Antibody variants against the C-terminal domain protein of DNA polymerase III gamma/tau

The target is a bacterial DNA polymerase III subunit gamma/tau C-terminal domain-containing protein: MPADIPALPAQDPDTLTAPQSFRDIAEMFREKQEMLLYSQLYNFMVPVSFAAGKIDIWLDPAGDSSAPGTIKKHLSDWTKTNWIISLVPENRKTAEMKTLADEDREAQQQKLANAANHPIVKDVLARFPGARLSTIRDIAKQN

The starting binder is an antibody Fv: VH: EVKLVESGGDLVKPGGSLKLSCAASGFTFSSYLMSWVRQTPDKRLEWVATIVKDGSRTYYPDSVKGRFTISRDNAKNTLYLQIDSLKSEDTAIYFCARLEQDGLEDYWGQGTSVTVSS VL: DIVMTQSPATLSVTPGDRVSLSCRASQTVFPDLHWYQQKSHESPRLLIKFISFRESGIPSRFSGSGSGSDFTLSINSVEPEDVGVYYCQNGDRSTSTFGGGTKLEIK

Predicted structure:
Amino acid sequence: MPADIPALPAQDPDTLTAPQSFRDIAEMFREKQEMLLYSQLYNFMVPVSFAAGKIDIWLDPAGDSSAPGTIKKHLSDWTKTNWIISLVPENRKTAEMKTLADEDREAQQQKLANAANHPIVKDVLARFPGARLSTIRDIAKQN
Amino acid sequence: EVKLVESGGDLVKPGGSLKLSCAASGFTFSSYLMSWVRQTPDKRLEWVATIVKDGSRTYYPDSVKGRFTISRDNAKNTLYLQIDSLKSEDTAIYFCARLEQDGLEDYWGQGTSVTVSS
Amino acid sequence: DIVMTQSPATLSVTPGDRVSLSCRASQTVFPDLHWYQQKSHESPRLLIKFISFRESGIPSRFSGSGSGSDFTLSINSVEPEDVGVYYCQNGDRSTSTFGGGTKLEIK
Repeated sequence: MPADIPALPAQDPDTLTAPQSFRDIAEMFREKQEMLLYSQLYNFMVPVSFAAGKIDIWLDPAGDSSAPGTIKKHLSDWTKTNWIISLVPENRKTAEMKTLADEDREAQQQKLANAANHPIVKDVLARFPGARLSTIRDIAKQN
Repeated sequence: EVKLVESGGDLVKPGGSLKLSCAASGFTFSSYLMSWVRQTPDKRLEWVATIVKDGSRTYYPDSVKGRFTISRDNAKNTLYLQIDSLKSEDTAIYFCARLEQDGLEDYWGQGTSVTVSS
Repeated sequence: DIVMTQSPATLSVTPGDRVSLSCRASQTVFPDLHWYQQKSHESPRLLIKFISFRESGIPSRFSGSGSGSDFTLSINSVEPEDVGVYYCQNGDRSTSTFGGGTKLEIK
């Protein structure tokens, strides 16, 4: 669900540059040690649209309904920009839209799948029946 | 004072069924996710079910999925766990827990004991 | 599934000792690493949340640290009432798992 992103607003040297992605927002909370809010952003919020100063999110029912307001307050204070965070209903969420936690889990699984498909790993498995992927992974890292 | 009181634990045979209850008081029950966590005889802790505030979604590990059903009655401040097709590995103390968020049990009941034995 | 491994299984100490309890995960865990204390004949109690944040009412002698897959619960001066079993937890909803526990006992 791409949003039409306007030109970046921060030309004033006293104004912090707005985060460029939902992951950037989450990382700001991690760096400020706001770990409850980071966990809410990371595990329970799906970005449906993102633009400079504005986010539409779907909040998982397991998430904290008060978190978006607190996140807006901190984000606006830190960036010196008035952010808008809107909750949207589940029917605005498509299958491609995922939490950061789901994205990272899928990326980890892809890493393991790519390691298993490496030409050196495939050659070792073909020549040494019974070899384990963990052993082959160590051999591949050496190269 | 937050209070969670489990009941309904019993000695049952394999293949049987059992329904556990947890009476909640001292907090707004409908404002919290709830879970069941069991402690097996070897003292290991195992999460077995979570339910969201309005009951619209439930979550289970693969080990119990299809046999365990978590439910809640917010009008009665009561959490339930239905356990079907009981196995010997279901022998445990079952704790009702309140969640600050999913996967974070900030208050636990005293537990109710389930023993599955031939 | 993420496996949480705690060591040692049992730790025998003298009151006043500084102790460290280890929790290792089979994969990276962040930020949902939590610690629970279970005293004899009691239910578990939340002690530390999100690696290093003490729950309200938990004494300051308890602290948590770690990153990646390696985490530590520290007690900087053990008191007799600290006897019990300590569990780490990966609180990720899809892989929520507890460690096997470390029993803390007084010599």

The site centers on a helical stretch of the target, where nonpolar and aromatic M35, L36, Y38, Y42 and F44 mix with polar S39, Q40 and N43. The target loop around D60, P61 and A62 and the helical residues D102 and R105 extend it.

Antibody residues are marked VH or VL and numbered sequentially along each chain, while unmarked residues belong to the target. Each variant is compared with the parent sequence, meaning the best design so far. All structures and effects come from comparing computed models, not from measurement.

1. What VL R93→H does to predicted binding is essentially nothing. In CDR-L3, the arginine rests against F44 and forms a salt bridge with D60. Histidine keeps the F44 contact and hydrogen-bonds to D60 instead, while VL S94 loses its hydrogen bond to R105. A full positive charge therefore seems unnecessary here. The parent sequence keeps arginine.

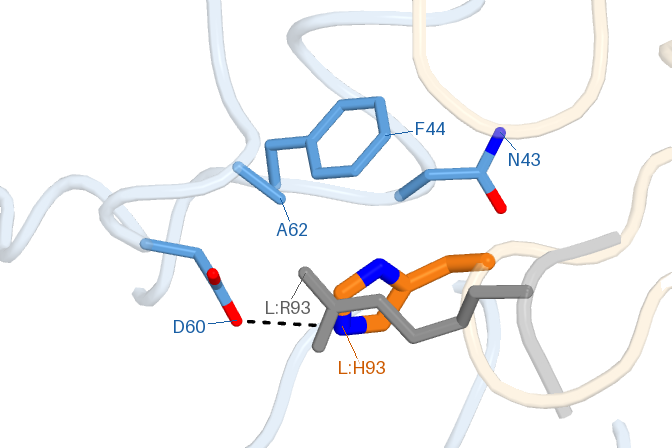
VL R93→H is shown with the old side chain in gray, the new one in orange, and target N43, F44, D60 and A62 in blue. Here and below, any dashes link polar atoms that lie close in one sampled model; a bond that most other predictions lack is treated as absent in the text.

2. VL P31→F is expected to strengthen the complex greatly. The CDR-L1 proline lies against M35, Y38 and S39, and phenylalanine holds these contacts while also reaching Y42. Neighboring VL F30 trades R30 and M35 for D104, and VH Q101 loses its hydrogen bond to Q40. The larger ring probably covers the methionine and tyrosines well enough to outweigh those losses. This variant becomes the parent sequence.

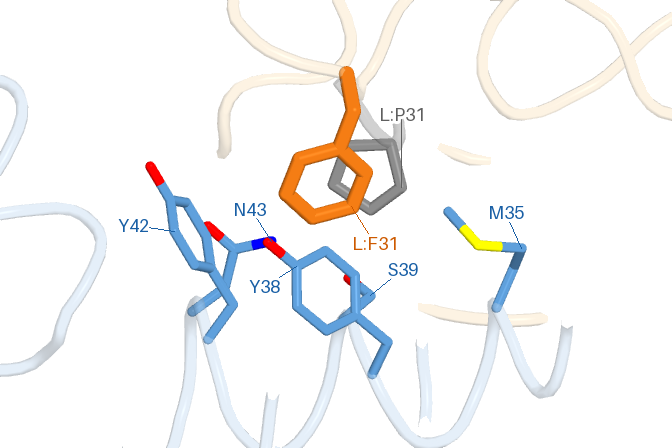
VL P31→F is shown with target M35, Y38, S39, Y42 and N43.

3. The mutation VL F50→T is classed by prediction as strongly affinity-reducing. In the parent sequence, this CDR-L2 phenylalanine covers M35, L36 and S39. With threonine, the antibody cannot be placed reliably on the target, so there are no new contacts to read. A small polar side chain presumably leaves this largely hydrophobic patch uncovered. The mutation is dropped.

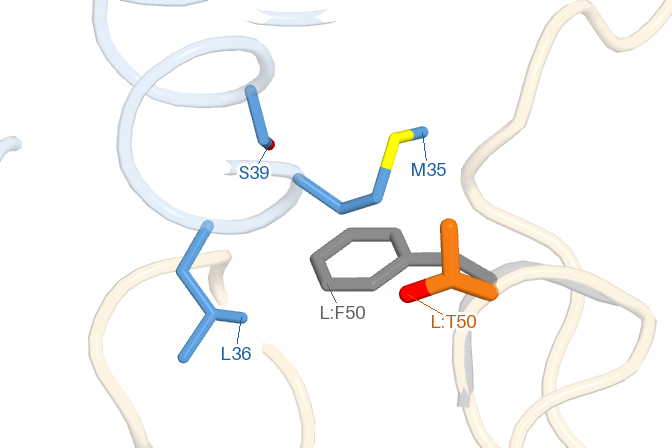
VL F50→T appears beside target M35, L36 and S39.

4. Against the parent sequence, VL F50→M likely loses on predicted binding, and by a wide margin. Again the model gives no trustworthy arrangement of the complex. Methionine is hydrophobic but flexible, so the result suggests that the surface at M35, L36 and S39 needs the breadth and rigidity of a ring as well as nonpolar character. Phenylalanine stays.

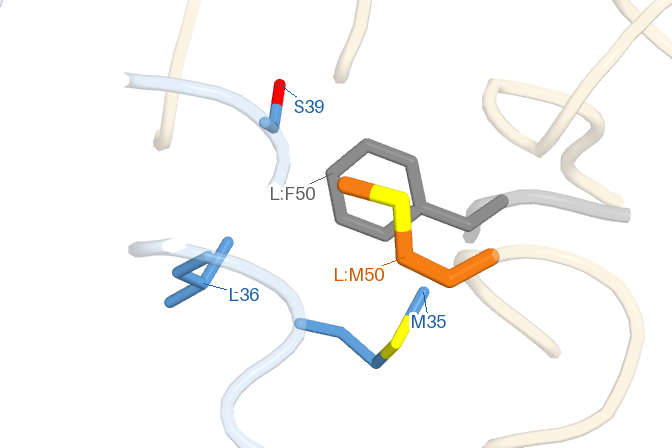
VL F50→M appears beside target M35, L36 and S39.

5. If VH Q101→L is applied, binding is predicted to fall sharply. The CDR-H3 glutamine hydrogen-bonds to S39, whereas leucine only grazes L36, S39 and Q40. It appears to give up a polar interaction without gaining close packing in return, leaving a nonpolar group beside polar ones. The parent sequence is unchanged.

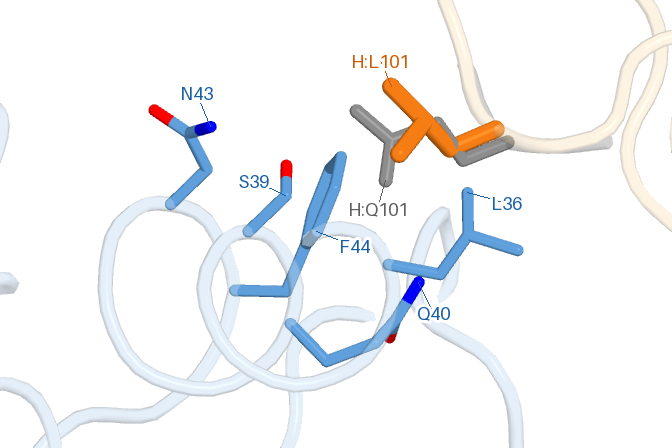
VH Q101→L is drawn with target L36, S39, Q40, N43 and F44.

6. The computed effect of VH D102→P on binding is favorable. Both residues sit against F44 from CDR-H3, but proline offers the aromatic ring a nonpolar surface in place of a charge, and it may also stiffen the loop. Elsewhere, VH Y59 gains contact with A62 and VL R93 forms a salt bridge with the target's own D102, either of which may contribute. The mutation joins VL P31→F in the parent sequence.

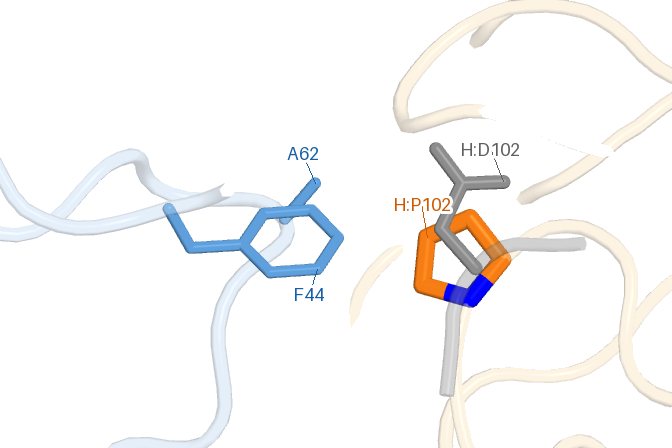
VH D102→P is shown with target F44 and A62.

7. What VH L104→R does to modelled binding is reduce it. This CDR-H3 leucine only brushes L36, and arginine makes similarly faint contact with L36 and S39. The variant falls behind even though VH R57 gains a salt bridge with E90 and VH Q101 a hydrogen bond to the L36 backbone. One plausible cost is a charge with no partner beside nonpolar L36. Leucine is retained.

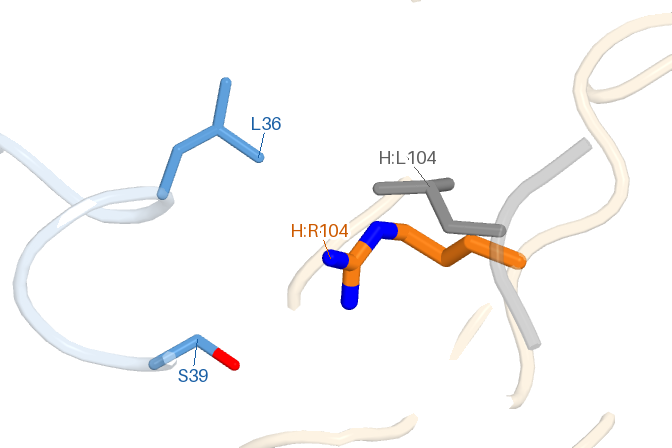
VH L104→R appears with target L36 and S39.

8. The reversion VL F31→P is expected to weaken the complex. Proline here touches M35, Y38, S39 and Y42, just as phenylalanine does. VL F30 even gains contacts with R30 and Y38, and VL D32 a hydrogen bond to S39, so the contacts alone do not explain the loss. Together with variant 2, the result suggests that the aromatic ring covers the same residues more fully. Phenylalanine remains.

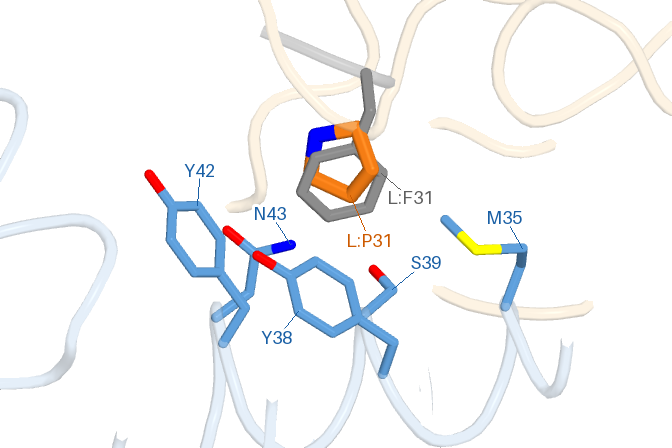
VL F31→P is drawn with target M35, Y38, S39, Y42 and N43.

9. The mutation VL R93→Y is predicted to be affinity-neutral. In the current parent sequence, arginine contacts F44 and pairs with target D102, but it also lies near the like charge of R105. Tyrosine keeps only the F44 contact, and VL F30 picks up Y38. Losing an attraction and a repulsion together may roughly cancel. The mutation is not carried forward.

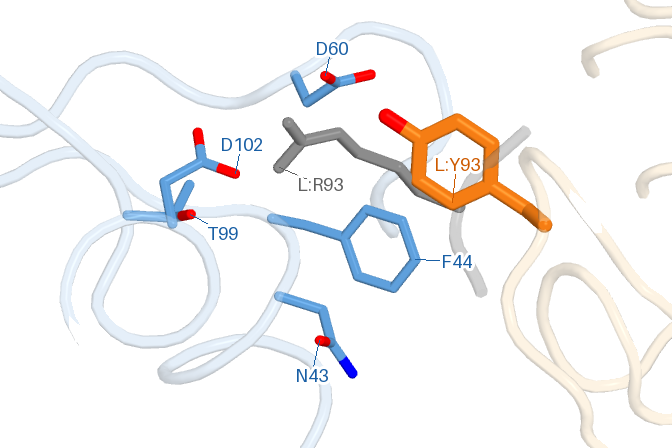
VL R93→Y is shown with target N43, F44, D60, T99 and D102.

10. Against the parent sequence, VL R93→F likely ties on computed binding. Phenylalanine gives up the arginine's contact with F44 and its charge interactions, and merely skims A62, while VL F30 again gains Y38. Since even this makes little difference, the position seems to add little net strength. Arginine stays.

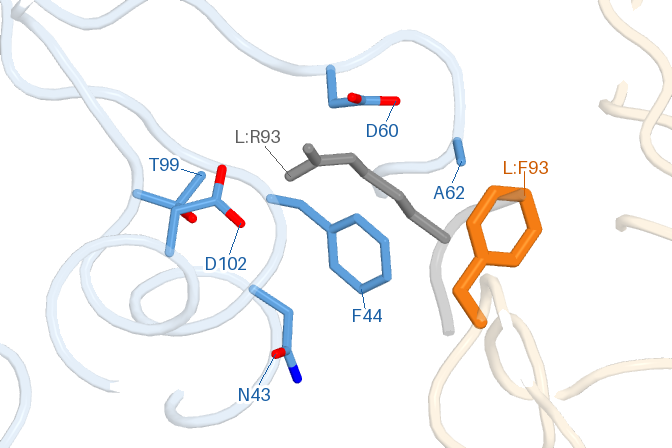
VL R93→F is shown with target N43, F44, D60, A62, T99 and D102.

11. If VH Y59→D is applied, predicted binding stays about flat. The CDR-H2 tyrosine leans on A62, whereas aspartate has no consistent contact with the target. Nearby VH R57 leaves P61 and forms a salt bridge with D60, and VL F30 gains R30 and Y38. Either these shifts compensate or the tyrosine contact is worth little. The parent sequence stands.

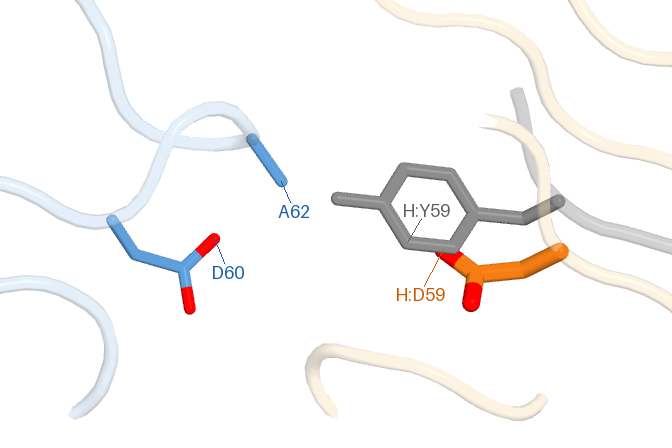
VH Y59→D appears with target D60 and A62.

12. The modelled effect of VL T28→M on binding is neutral. Threonine at this CDR-L1 position makes no lasting contact with the target, while the longer methionine reaches Q108. A flexible side chain meeting a polar residue at the edge of the site probably buries too little surface to matter. Threonine is kept.

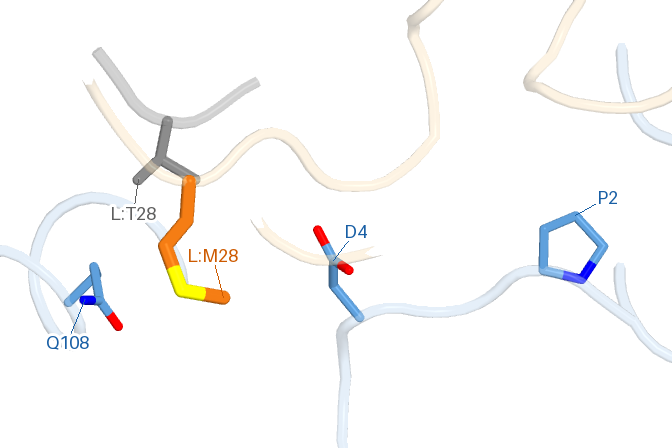
VL T28→M is drawn with target P2, D4 and Q108.

13. What VL D32→N does to predicted binding is reduce it. The CDR-L1 aspartate hydrogen-bonds to N43, but asparagine sits only loosely against S39 and N43. A new contact between VL R93 and N43 does not make up the difference. Aspartate and asparagine are nearly the same size, so the carboxylate's strength as a hydrogen-bond acceptor is the likely distinction. Aspartate remains.

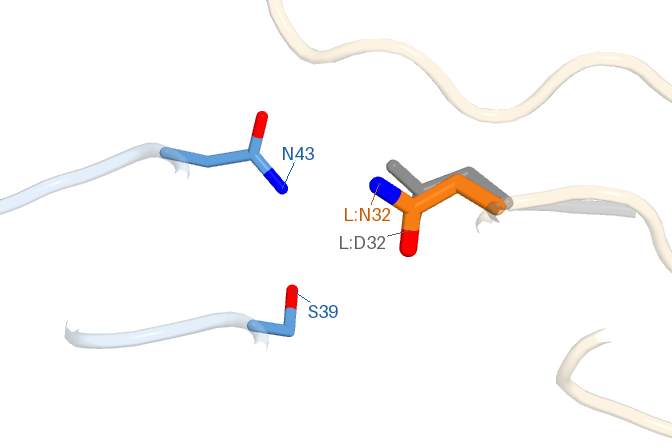
VL D32→N appears beside target S39 and N43.

14. VH Q101→T is expected to leave the complex about as strong as before. The glutamine's hydrogen bond to S39 gives way to threonine packing against L36, and VL R93 loses its salt bridge with target D102. The hydrogen bond thus looks replaceable. Unlike leucine in variant 5, threonine is small, partly polar and finds a firm contact, which may be why it is tolerated. The parent sequence keeps glutamine.

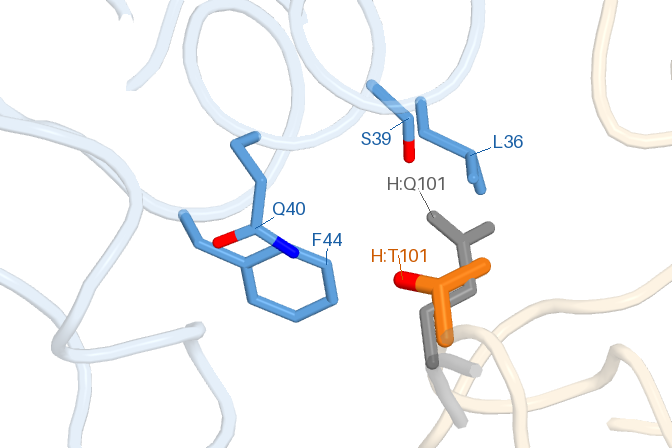
VH Q101→T is shown with target L36, S39, Q40 and F44.

15. The mutation VH Y59→Q is classed by prediction as affinity-neutral. Glutamine loses the tyrosine's contact with A62 and finds no stable replacement. With no compensating contacts elsewhere, this supports the reading that the tyrosine contributes little. The mutation is not adopted.

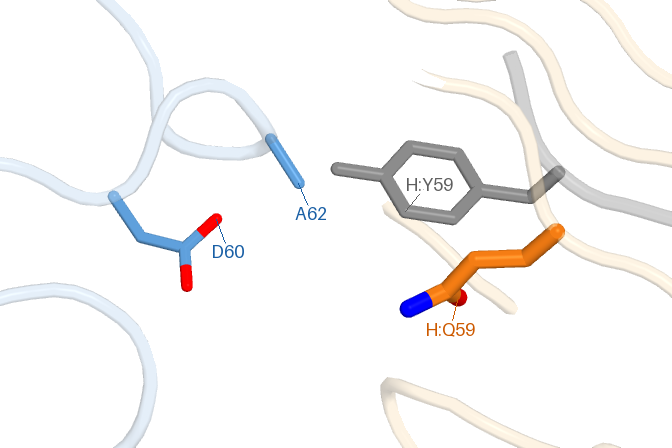
VH Y59→Q is drawn with target D60 and A62.

The best design overall is VL P31→F + VH D102→P, which has a confidently modelled interface and is predicted to bind far better than the start: VH: EVKLVESGGDLVKPGGSLKLSCAASGFTFSSYLMSWVRQTPDKRLEWVATIVKDGSRTYYPDSVKGRFTISRDNAKNTLYLQIDSLKSEDTAIYFCARLEQPGLEDYWGQGTSVTVSS VL: DIVMTQSPATLSVTPGDRVSLSCRASQTVFFDLHWYQQKSHESPRLLIKFISFRESGIPSRFSGSGSGSDFTLSINSVEPEDVGVYYCQNGDRSTSTFGGGTKLEIK

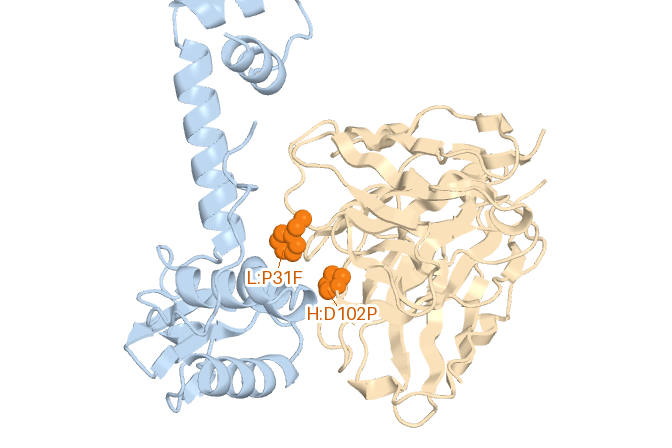
The whole final complex is shown with the target in pale blue, the binder in pale orange, and the side chains of VL P31→F + VH D102→P as orange spheres.

The predictions favor, above all, aromatic coverage of the target helix. VL F31 lies over M35, Y38, S39 and Y42, and VL F50 over M35, L36 and S39. Beside these rings, they favor aspartate at VL 32 to hydrogen-bond with N43, and proline over aspartate at VH 102 against F44. VH 101 does well with a polar side chain that makes a definite contact, either glutamine to S39 or threonine against L36.

The changes to avoid are proline at VL 31, threonine or methionine at VL 50, asparagine at VL 32, leucine at VH 101 and arginine at VH 104. VL 28, VL 93 and VH 59 accept the substitutions tried with little change in predicted binding. For this target, a contact gained or lost at those positions appears to matter much less than a close fit along the stretch from M35 to F44.